# Shaping a nanobody against a Streptosporangium recombinase family protein

Target sequence, possibly a single domain of the protein: MTSPSELLDTSPTRAIGYMCIAADTDPVEIAQLREGISAYAAGKGLHLLDVLIDTSGAGTSAFAELIEALREQDASVVIVPAITHLARFPGLQQALIGLLKDARALVMEIVPQVIPLQHDGGQL

Starting nanobody (VHH): QVQLQESGGGLVQAGGSLRLSCVASGRISDDYDTVWFRQAPGKERKFVAAILDGAPFYAESVKGRFTISRDNAKNTVHLQMNSLKPEDTAVYYCHSIDNDTDESYWGKGTQVTVSS

The two are predicted to dock like this:
Amino acid sequence: MTSPSELLDTSPTRAIGYMCIAADTDPVEIAQLREGISAYAAGKGLHLLDVLIDTSGAGTSAFAELIEALREQDASVVIVPAITHLARFPGLQQALIGLLKDARALVMEIVPQVIPLQHDGGQL
Amino acid sequence: QVQLQESGGGLVQAGGSLRLSCVASGRISDDYDTVWFRQAPGKERKFVAAILDGAPFYAESVKGRFTISRDNAKNTVHLQMNSLKPEDTAVYYCHSIDNDTDESYWGKGTQVTVSS
Repeated sequence: MTSPSELLDTSPTRAIGYMCIAADTDPVEIAQLREGISAYAAGKGLHLLDVLIDTSGAGTSAFAELIEALREQDASVVIVPAITHLARFPGLQQALIGLLKDARALVMEIVPQVIPLQHDGGQL
Repeated sequence: QVQLQESGGGLVQAGGSLRLSCVASGRISDDYDTVWFRQAPGKERKFVAAILDGAPFYAESVKGRFTISRDNAKNTVHLQMNSLKPEDTAVYYCHSIDNDTDESYWGKGTQVTVSS
């Protein structure tokens, strides 16, 4: 006999943080961004599993790692400080959001708490 | 100065195949990402496929039918399009991002037309 509680998933939604920083970013700034992600997850009732850092400063070099981590850790939320941490260009932002949705992950954005030093190239 | 040029478009019947190429000329670094977009007349530009940090990604609508690959020796990215449908009709654009110089480039596009 299956109980009603076994049919319902009451576990906190599992999340991975993702941020893009320049390689020479001040460690204090990195710690502040990590703390921002952690505080956001706690405020939303999310189980934060890890924070992945893309050190390219300009690209999406860690995106494949993010997809793999979501799958391996059964996470369905990606927390970013701002959408520009995912990609600098709006078209690429929408593409990566779509790819994450295909991987069953929703992007959640901490705006306006953090304004990372990032170029906004906002073109197709 | 880097320039991107798409080629390989054309007219094909439904169920057919085309192979698109995006050739980068000029001084693009070895560390670049490439994204294919497409735009049907009167529609917004949509993601098709990408190579990001050497790994391929696909929009759900093309997964299993399209394959993206990169020939580093020729600075060329290919999009193999199989089992084409009329809904795939669009101008296809390549977009490359040079991760060393923080610059991006767009091709001029190549027309793909799939007749029913």

The site on this recombinase family protein combines helical residues (F63, A64, G91, L92, Q94, A95, L96, L99, D102) with loop residues (A58 to S61, R88, F89). Numbering is sequential along each chain, not by an antibody scheme.

All structures and binding effects here are predicted by computation, not measured in a laboratory. Each variant is built on the incumbent, the best design so far, and compared with it. Replacements are always in the binder.

## CDR2 and the surface around target F63

Problem: Binder L52, in CDR2, packs against target F63. What does L52M do?

Solution: Predicted affinity is lower, and the incumbent stays. No reliable pose emerges, so any explanation is tentative: flexible methionine may fit here less well than branched leucine.

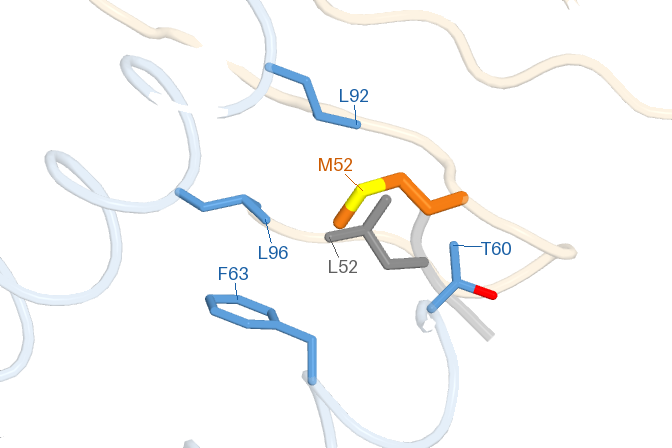
L52M beside target T60, F63, L92 and L96, with the old side chain gray, the new one orange and target residues blue. In every panel, a dashed line is a polar contact in that particular model; the discussion ignores those that don't recur across predictions.

Problem: CDR2's F57 lies against target F63, A64 and L99. How does F57Y fare?

Solution: Predicted affinity is higher, and Y57 is carried forward. The ring still meets F63 and L99, though A64 drops away in this model. Tyrosine's hydroxyl may suit the edge of a hydrophobic patch, but no new contact accounts for the gain.

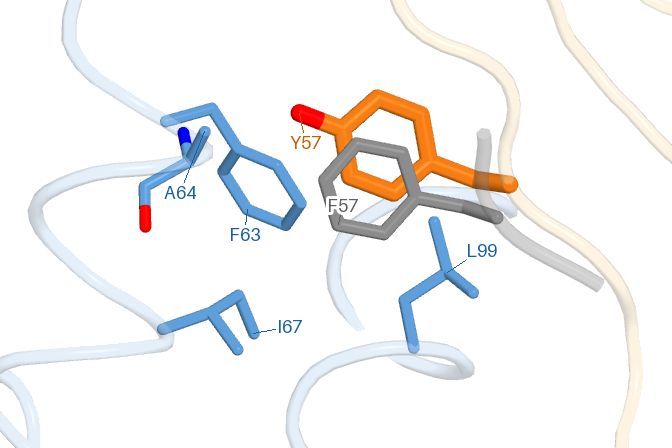
F57Y with target F63, A64, I67 and L99.

Problem: In the incumbent, binder D33 (CDR1) grazes target T60, L52 rests on L92, D53 (CDR2) on S61, and N99 (CDR3) brushes A58 and G59. What follows from D33E/L52F/D53L/N99T?

Solution: The variant is dropped, with much lower predicted affinity. Its pose is too uncertain to read. Larger side chains at 33, 52 and 53 could crowd the interface, but no single replacement can be blamed.

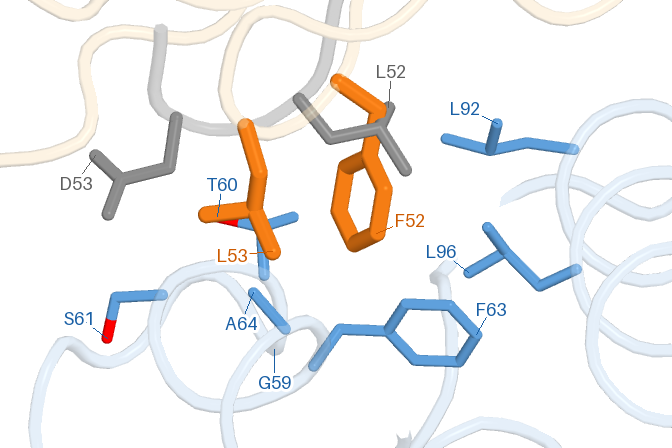
L52F and D53L with target G59, T60, S61, F63, A64, L92 and L96.

## The target loop around T60

Problem: Binder N99 only skims target A58 and G59. What happens with N99H?

Solution: This variant becomes the incumbent, its predicted affinity being higher. H99 packs on A58 and hydrogen-bonds to its backbone, while the binder's framework R45 gains a backbone hydrogen bond with target Q94. Histidine offers both a flat face and polar nitrogens, which plausibly suits a loop with exposed backbone.

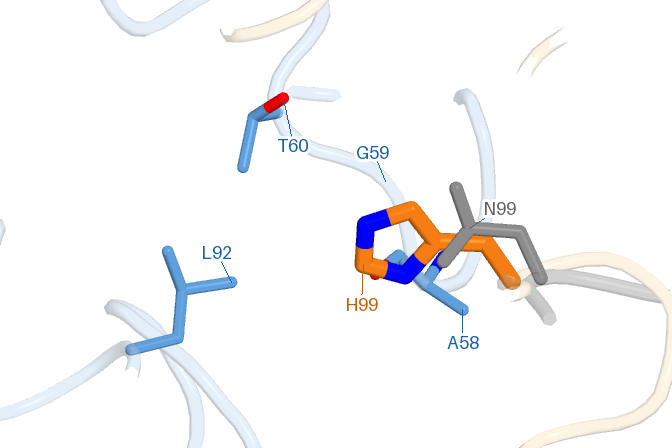
N99H with target A58, G59, T60 and L92.

Problem: Binder D53 sits against target S61. How does D53F compare?

Solution: Predicted affinity is lower, so D53 stays. The ring spreads across target S56, T60 and S61, but these small polar residues are probably poor partners for a bulky hydrophobe. Touching more of the target need not help.

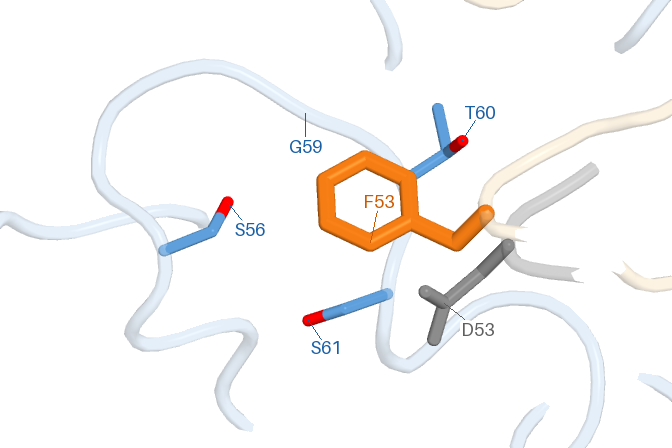
D53F with target S56, G59, T60 and S61.

## CDR3 around target F89 and G91

Problem: CDR3's I97 packs against target F89 and L92. What is the effect of I97S?

Solution: The replacement lowers predicted affinity and is discarded. S97 only grazes F89, and binder H95 loses its packing on target G91. Serine is likely too small and polar to cover this hydrophobic pair.

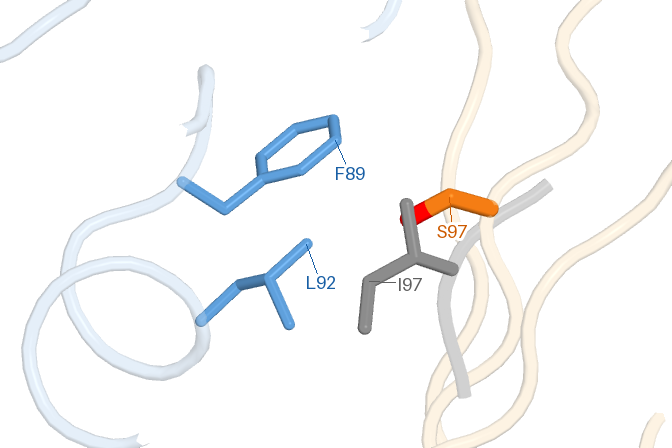
I97S with target F89 and L92.

Problem: Binder S104, also in CDR3, rests on target F89. What does S104D bring?

Solution: Predicted affinity is higher, and D104 joins the incumbent. It packs on F89 just as serine does, with no new salt bridge or hydrogen bond to the target. The contacts leave this gain unexplained.

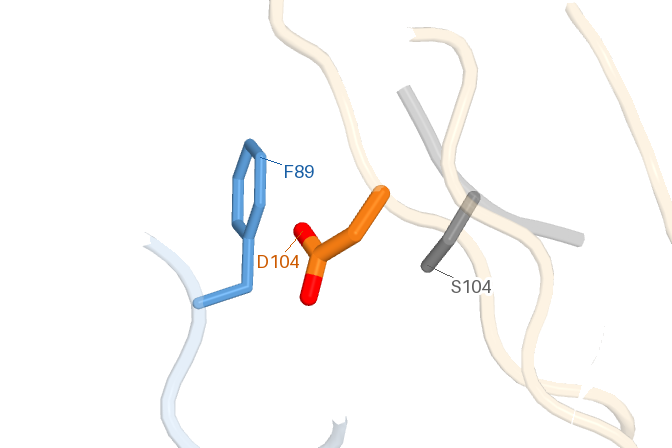
S104D with target F89.

Problem: H95, at the base of CDR3, lies on target G91. How does H95Q perform?

Solution: Histidine is retained, because predicted affinity is lower with glutamine. Q95 makes only glancing contact with F89, G91 and L92. Packing also disappears between binder V35 and target A95, binder F37 and target Q94, and binder L52 and target F63. A flat ring against glycine, which has no side chain, may help seat the surrounding surface.

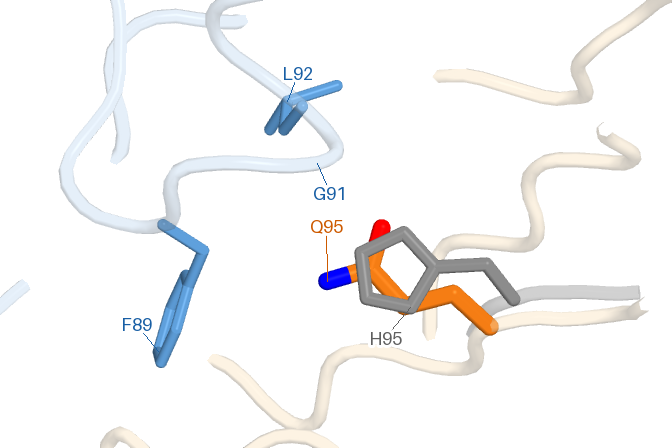
H95Q with target F89, G91 and L92.

## CDR2 and CDR3 across the site

Problem: Binder D53 still leans on target S61. What comes of D53S?

Solution: Predicted affinity is about the same, and the incumbent stands. S53 hydrogen-bonds to T60 and to the backbone of T60 and S61, but binder L52 loses its packing on target F63. These changes may offset each other. A small polar residue seems sufficient here, with or without a charge.

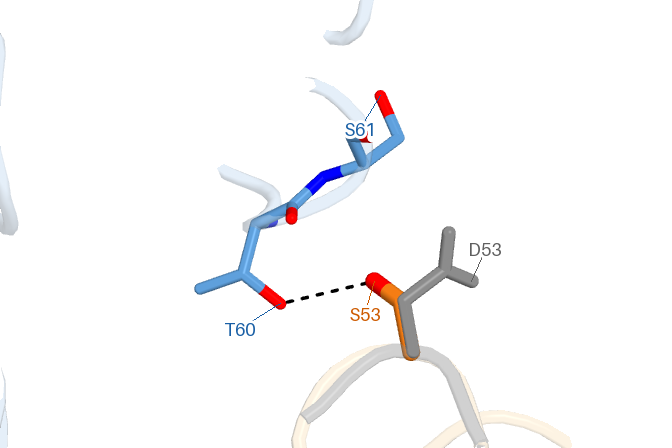
D53S with target T60 and S61.

Problem: Binder A55 (CDR2) and T101 (CDR3) have no steady target contact. I97 packs on target F89 and L92, while H99 packs on A58 and G59 and hydrogen-bonds to the A58 backbone. How does A55L/I97V/H99K/T101A fare?

Solution: Together they give higher predicted affinity, and all four are carried forward. L55 brushes A64, V97 keeps F89 and L92, and A101 stays clear of the target. K99 packs on A58 and hydrogen-bonds to T60. Binder D33 also gains packing on target T60, as does binder D102 on target R88. A closer fit to both target loops may underlie the gain, but no one replacement can take the credit.

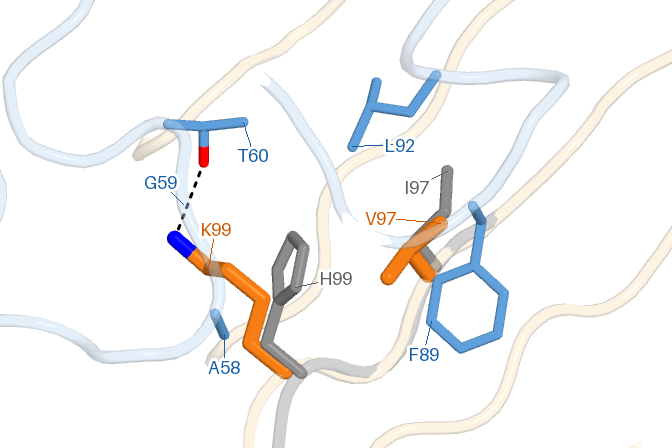
H99K and I97V with target A58, G59, T60, F89 and L92.

Problem: Binder L52 packs on target F63 in this incumbent. What does L52R do?

Solution: Predicted affinity is far lower, and leucine stays. R52 forms a salt bridge with target D54, hydrogen-bonds to the L86 backbone and packs on L96. Meanwhile, binder D33 loses its hydrogen bond and packing with T60, and binder D53 leaves S61. Pushing a long, charged side chain among hydrophobic residues probably costs more than the new bonds repay, and appears to unsettle the neighbouring loop contacts.

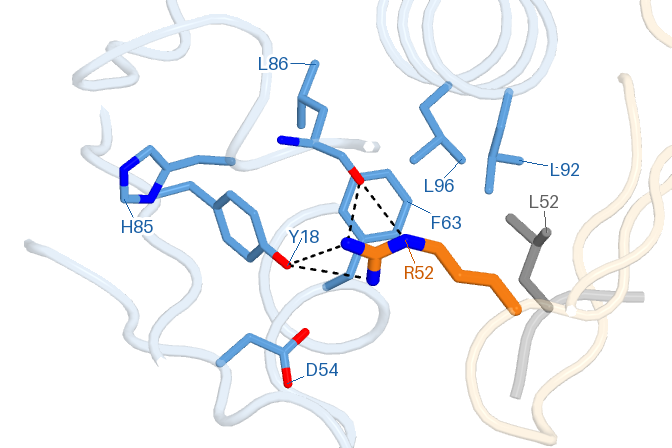
L52R with target Y18, D54, F63, H85, L86, L92 and L96.

Problem: CDR2's Y58 lightly touches target L99 and D102. What is the result of Y58R?

Solution: There is little change in predicted affinity, and Y58 is kept. Arginine skims the same residues without forming a salt bridge to the acidic one. The position seems too peripheral for the added charge to matter.

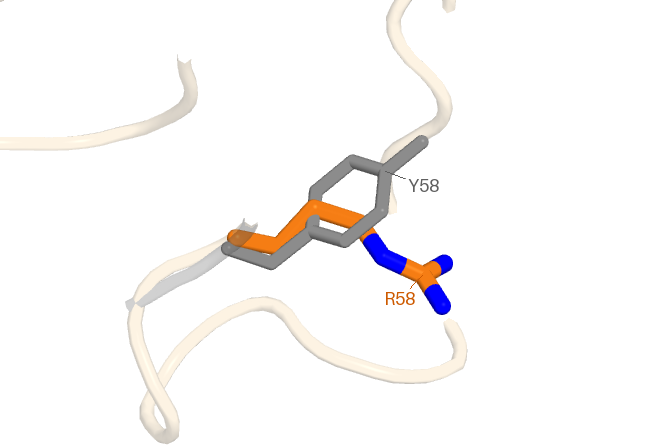
Y58R, with the old binder laid onto the new pose and no target residue close enough to be drawn.

Problem: Binder L55 just reaches target A64. How does L55P compare?

Solution: With proline, predicted affinity is lower, so the incumbent is unchanged. P55 still brushes A64, but the binder's framework E60 loses its backbone hydrogen bond with target D102. Proline restricts the backbone and may reshape CDR2 enough to shift residues further along.

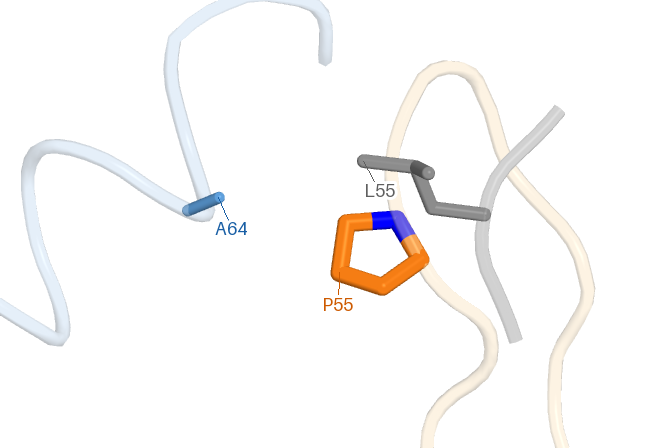
L55P beside target A64, with the old binder laid onto the new pose.

## CDR3 beside target R88 and F89

Problem: Binder D102, in CDR3, packs on target R88 and forms a salt bridge with it. What happens with D102A?

Solution: Predicted affinity holds roughly level, and the variant is not adopted. A102 merely grazes R88 and F89, and the salt bridge is gone. That bridge may be worth little overall, as is common for charge pairs exposed to water.

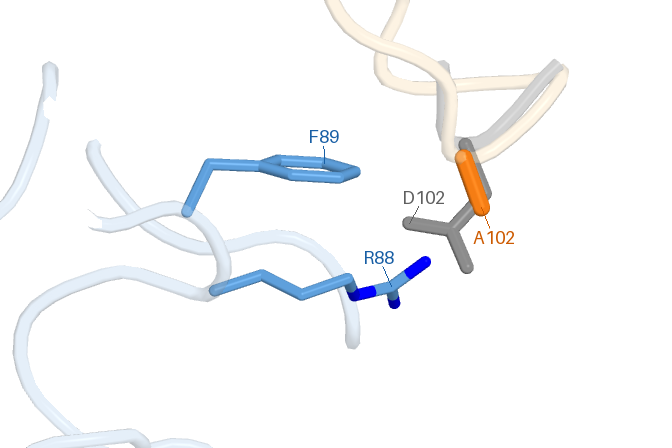
D102A with target R88 and F89.

Problem: Binder D104 lies against target F89. What does D104F do?

Solution: The variant has much lower predicted affinity and is set aside. F104 still packs on F89, but target T60 loses both its packing with binder D33 and its hydrogen bond with binder K99. The rigid ring may shift how CDR3 sits, disturbing contacts elsewhere in the site.

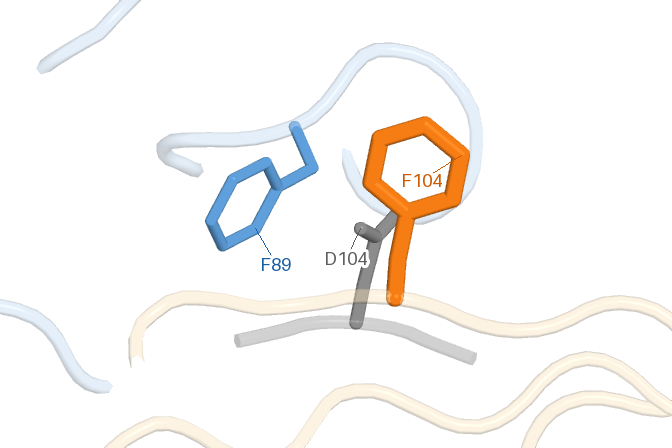
D104F with target F89.

Problem: Binder D102 retains its packing and salt bridge with target R88. How does D102Q fare?

Solution: Predicted affinity is essentially unchanged, and D102 remains. Glutamine packs on R88 and offers a hydrogen bond in place of the salt bridge. As with alanine, this suggests that the negative charge is dispensable.

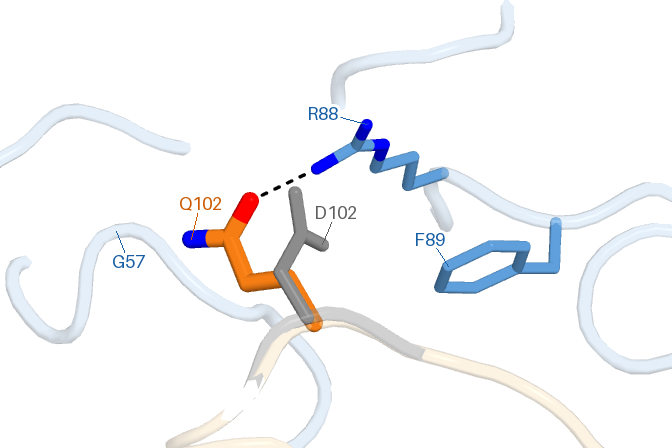
D102Q with target G57, R88 and F89.

Problem: Binder D104 packs on target F89. What follows from D104R?

Solution: The two designs are comparable in predicted affinity, so the incumbent stays. R104 also packs on F89. Since reversing the charge is tolerated, neither negative charge nor small size explains this position. Aspartate and arginine may both leave their charged ends in water, although their advantage over serine remains unclear.

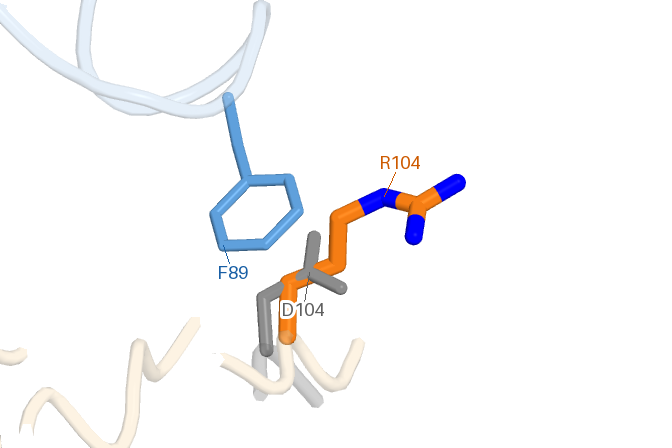
D104R with target F89.

## What this target wants from a binder

The best design carries A55L/F57Y/I97V/N99K/T101A/S104D. Its predicted affinity is far higher than that of the starting nanobody, and its interface is modelled with confidence.

Final sequence: QVQLQESGGGLVQAGGSLRLSCVASGRISDDYDTVWFRQAPGKERKFVAAILDGLPYYAESVKGRFTISRDNAKNTVHLQMNSLKPEDTAVYYCHSVDKDADEDYWGKGTQVTVSS

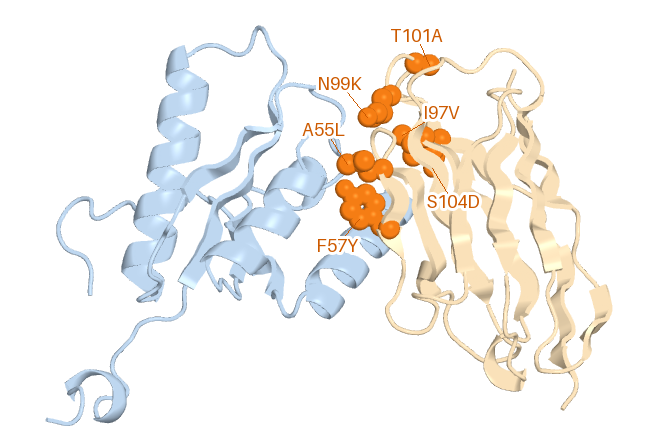
The whole final complex, with the target pale blue, the binder pale orange and side chains that differ from the start shown as orange spheres.

The predictions favor hydrophobic cover for the target's hydrophobic patches. That means leucine at binder 52 against target F63, and a branched aliphatic residue at 97 against F89 and L92. Tyrosine at 57 covers F63, A64 and L99, and in the final model also hydrogen-bonds to the A64 backbone. Histidine is preferred to glutamine at 95, over target G91. Binder V35, F37, F47 and W106 add packing along the helix from G91 to L99, though they are never varied.

At the target's A58 to S61 loop, the predictions favor hydrogen-bonding side chains: aspartate or serine at binder 53, and histidine or lysine at 99, with lysine tested only alongside other replacements. Binder D33 and K99 both bond to target T60, and losing hold of T60 accompanies the large predicted drops with L52R and D104F.

At the edges, binder 58 and 102 tolerate the replacements tried, and 104 accepts either charge. The predictions argue against methionine and especially arginine at 52, phenylalanine at 53 and especially 104, proline at 55, and serine at 97.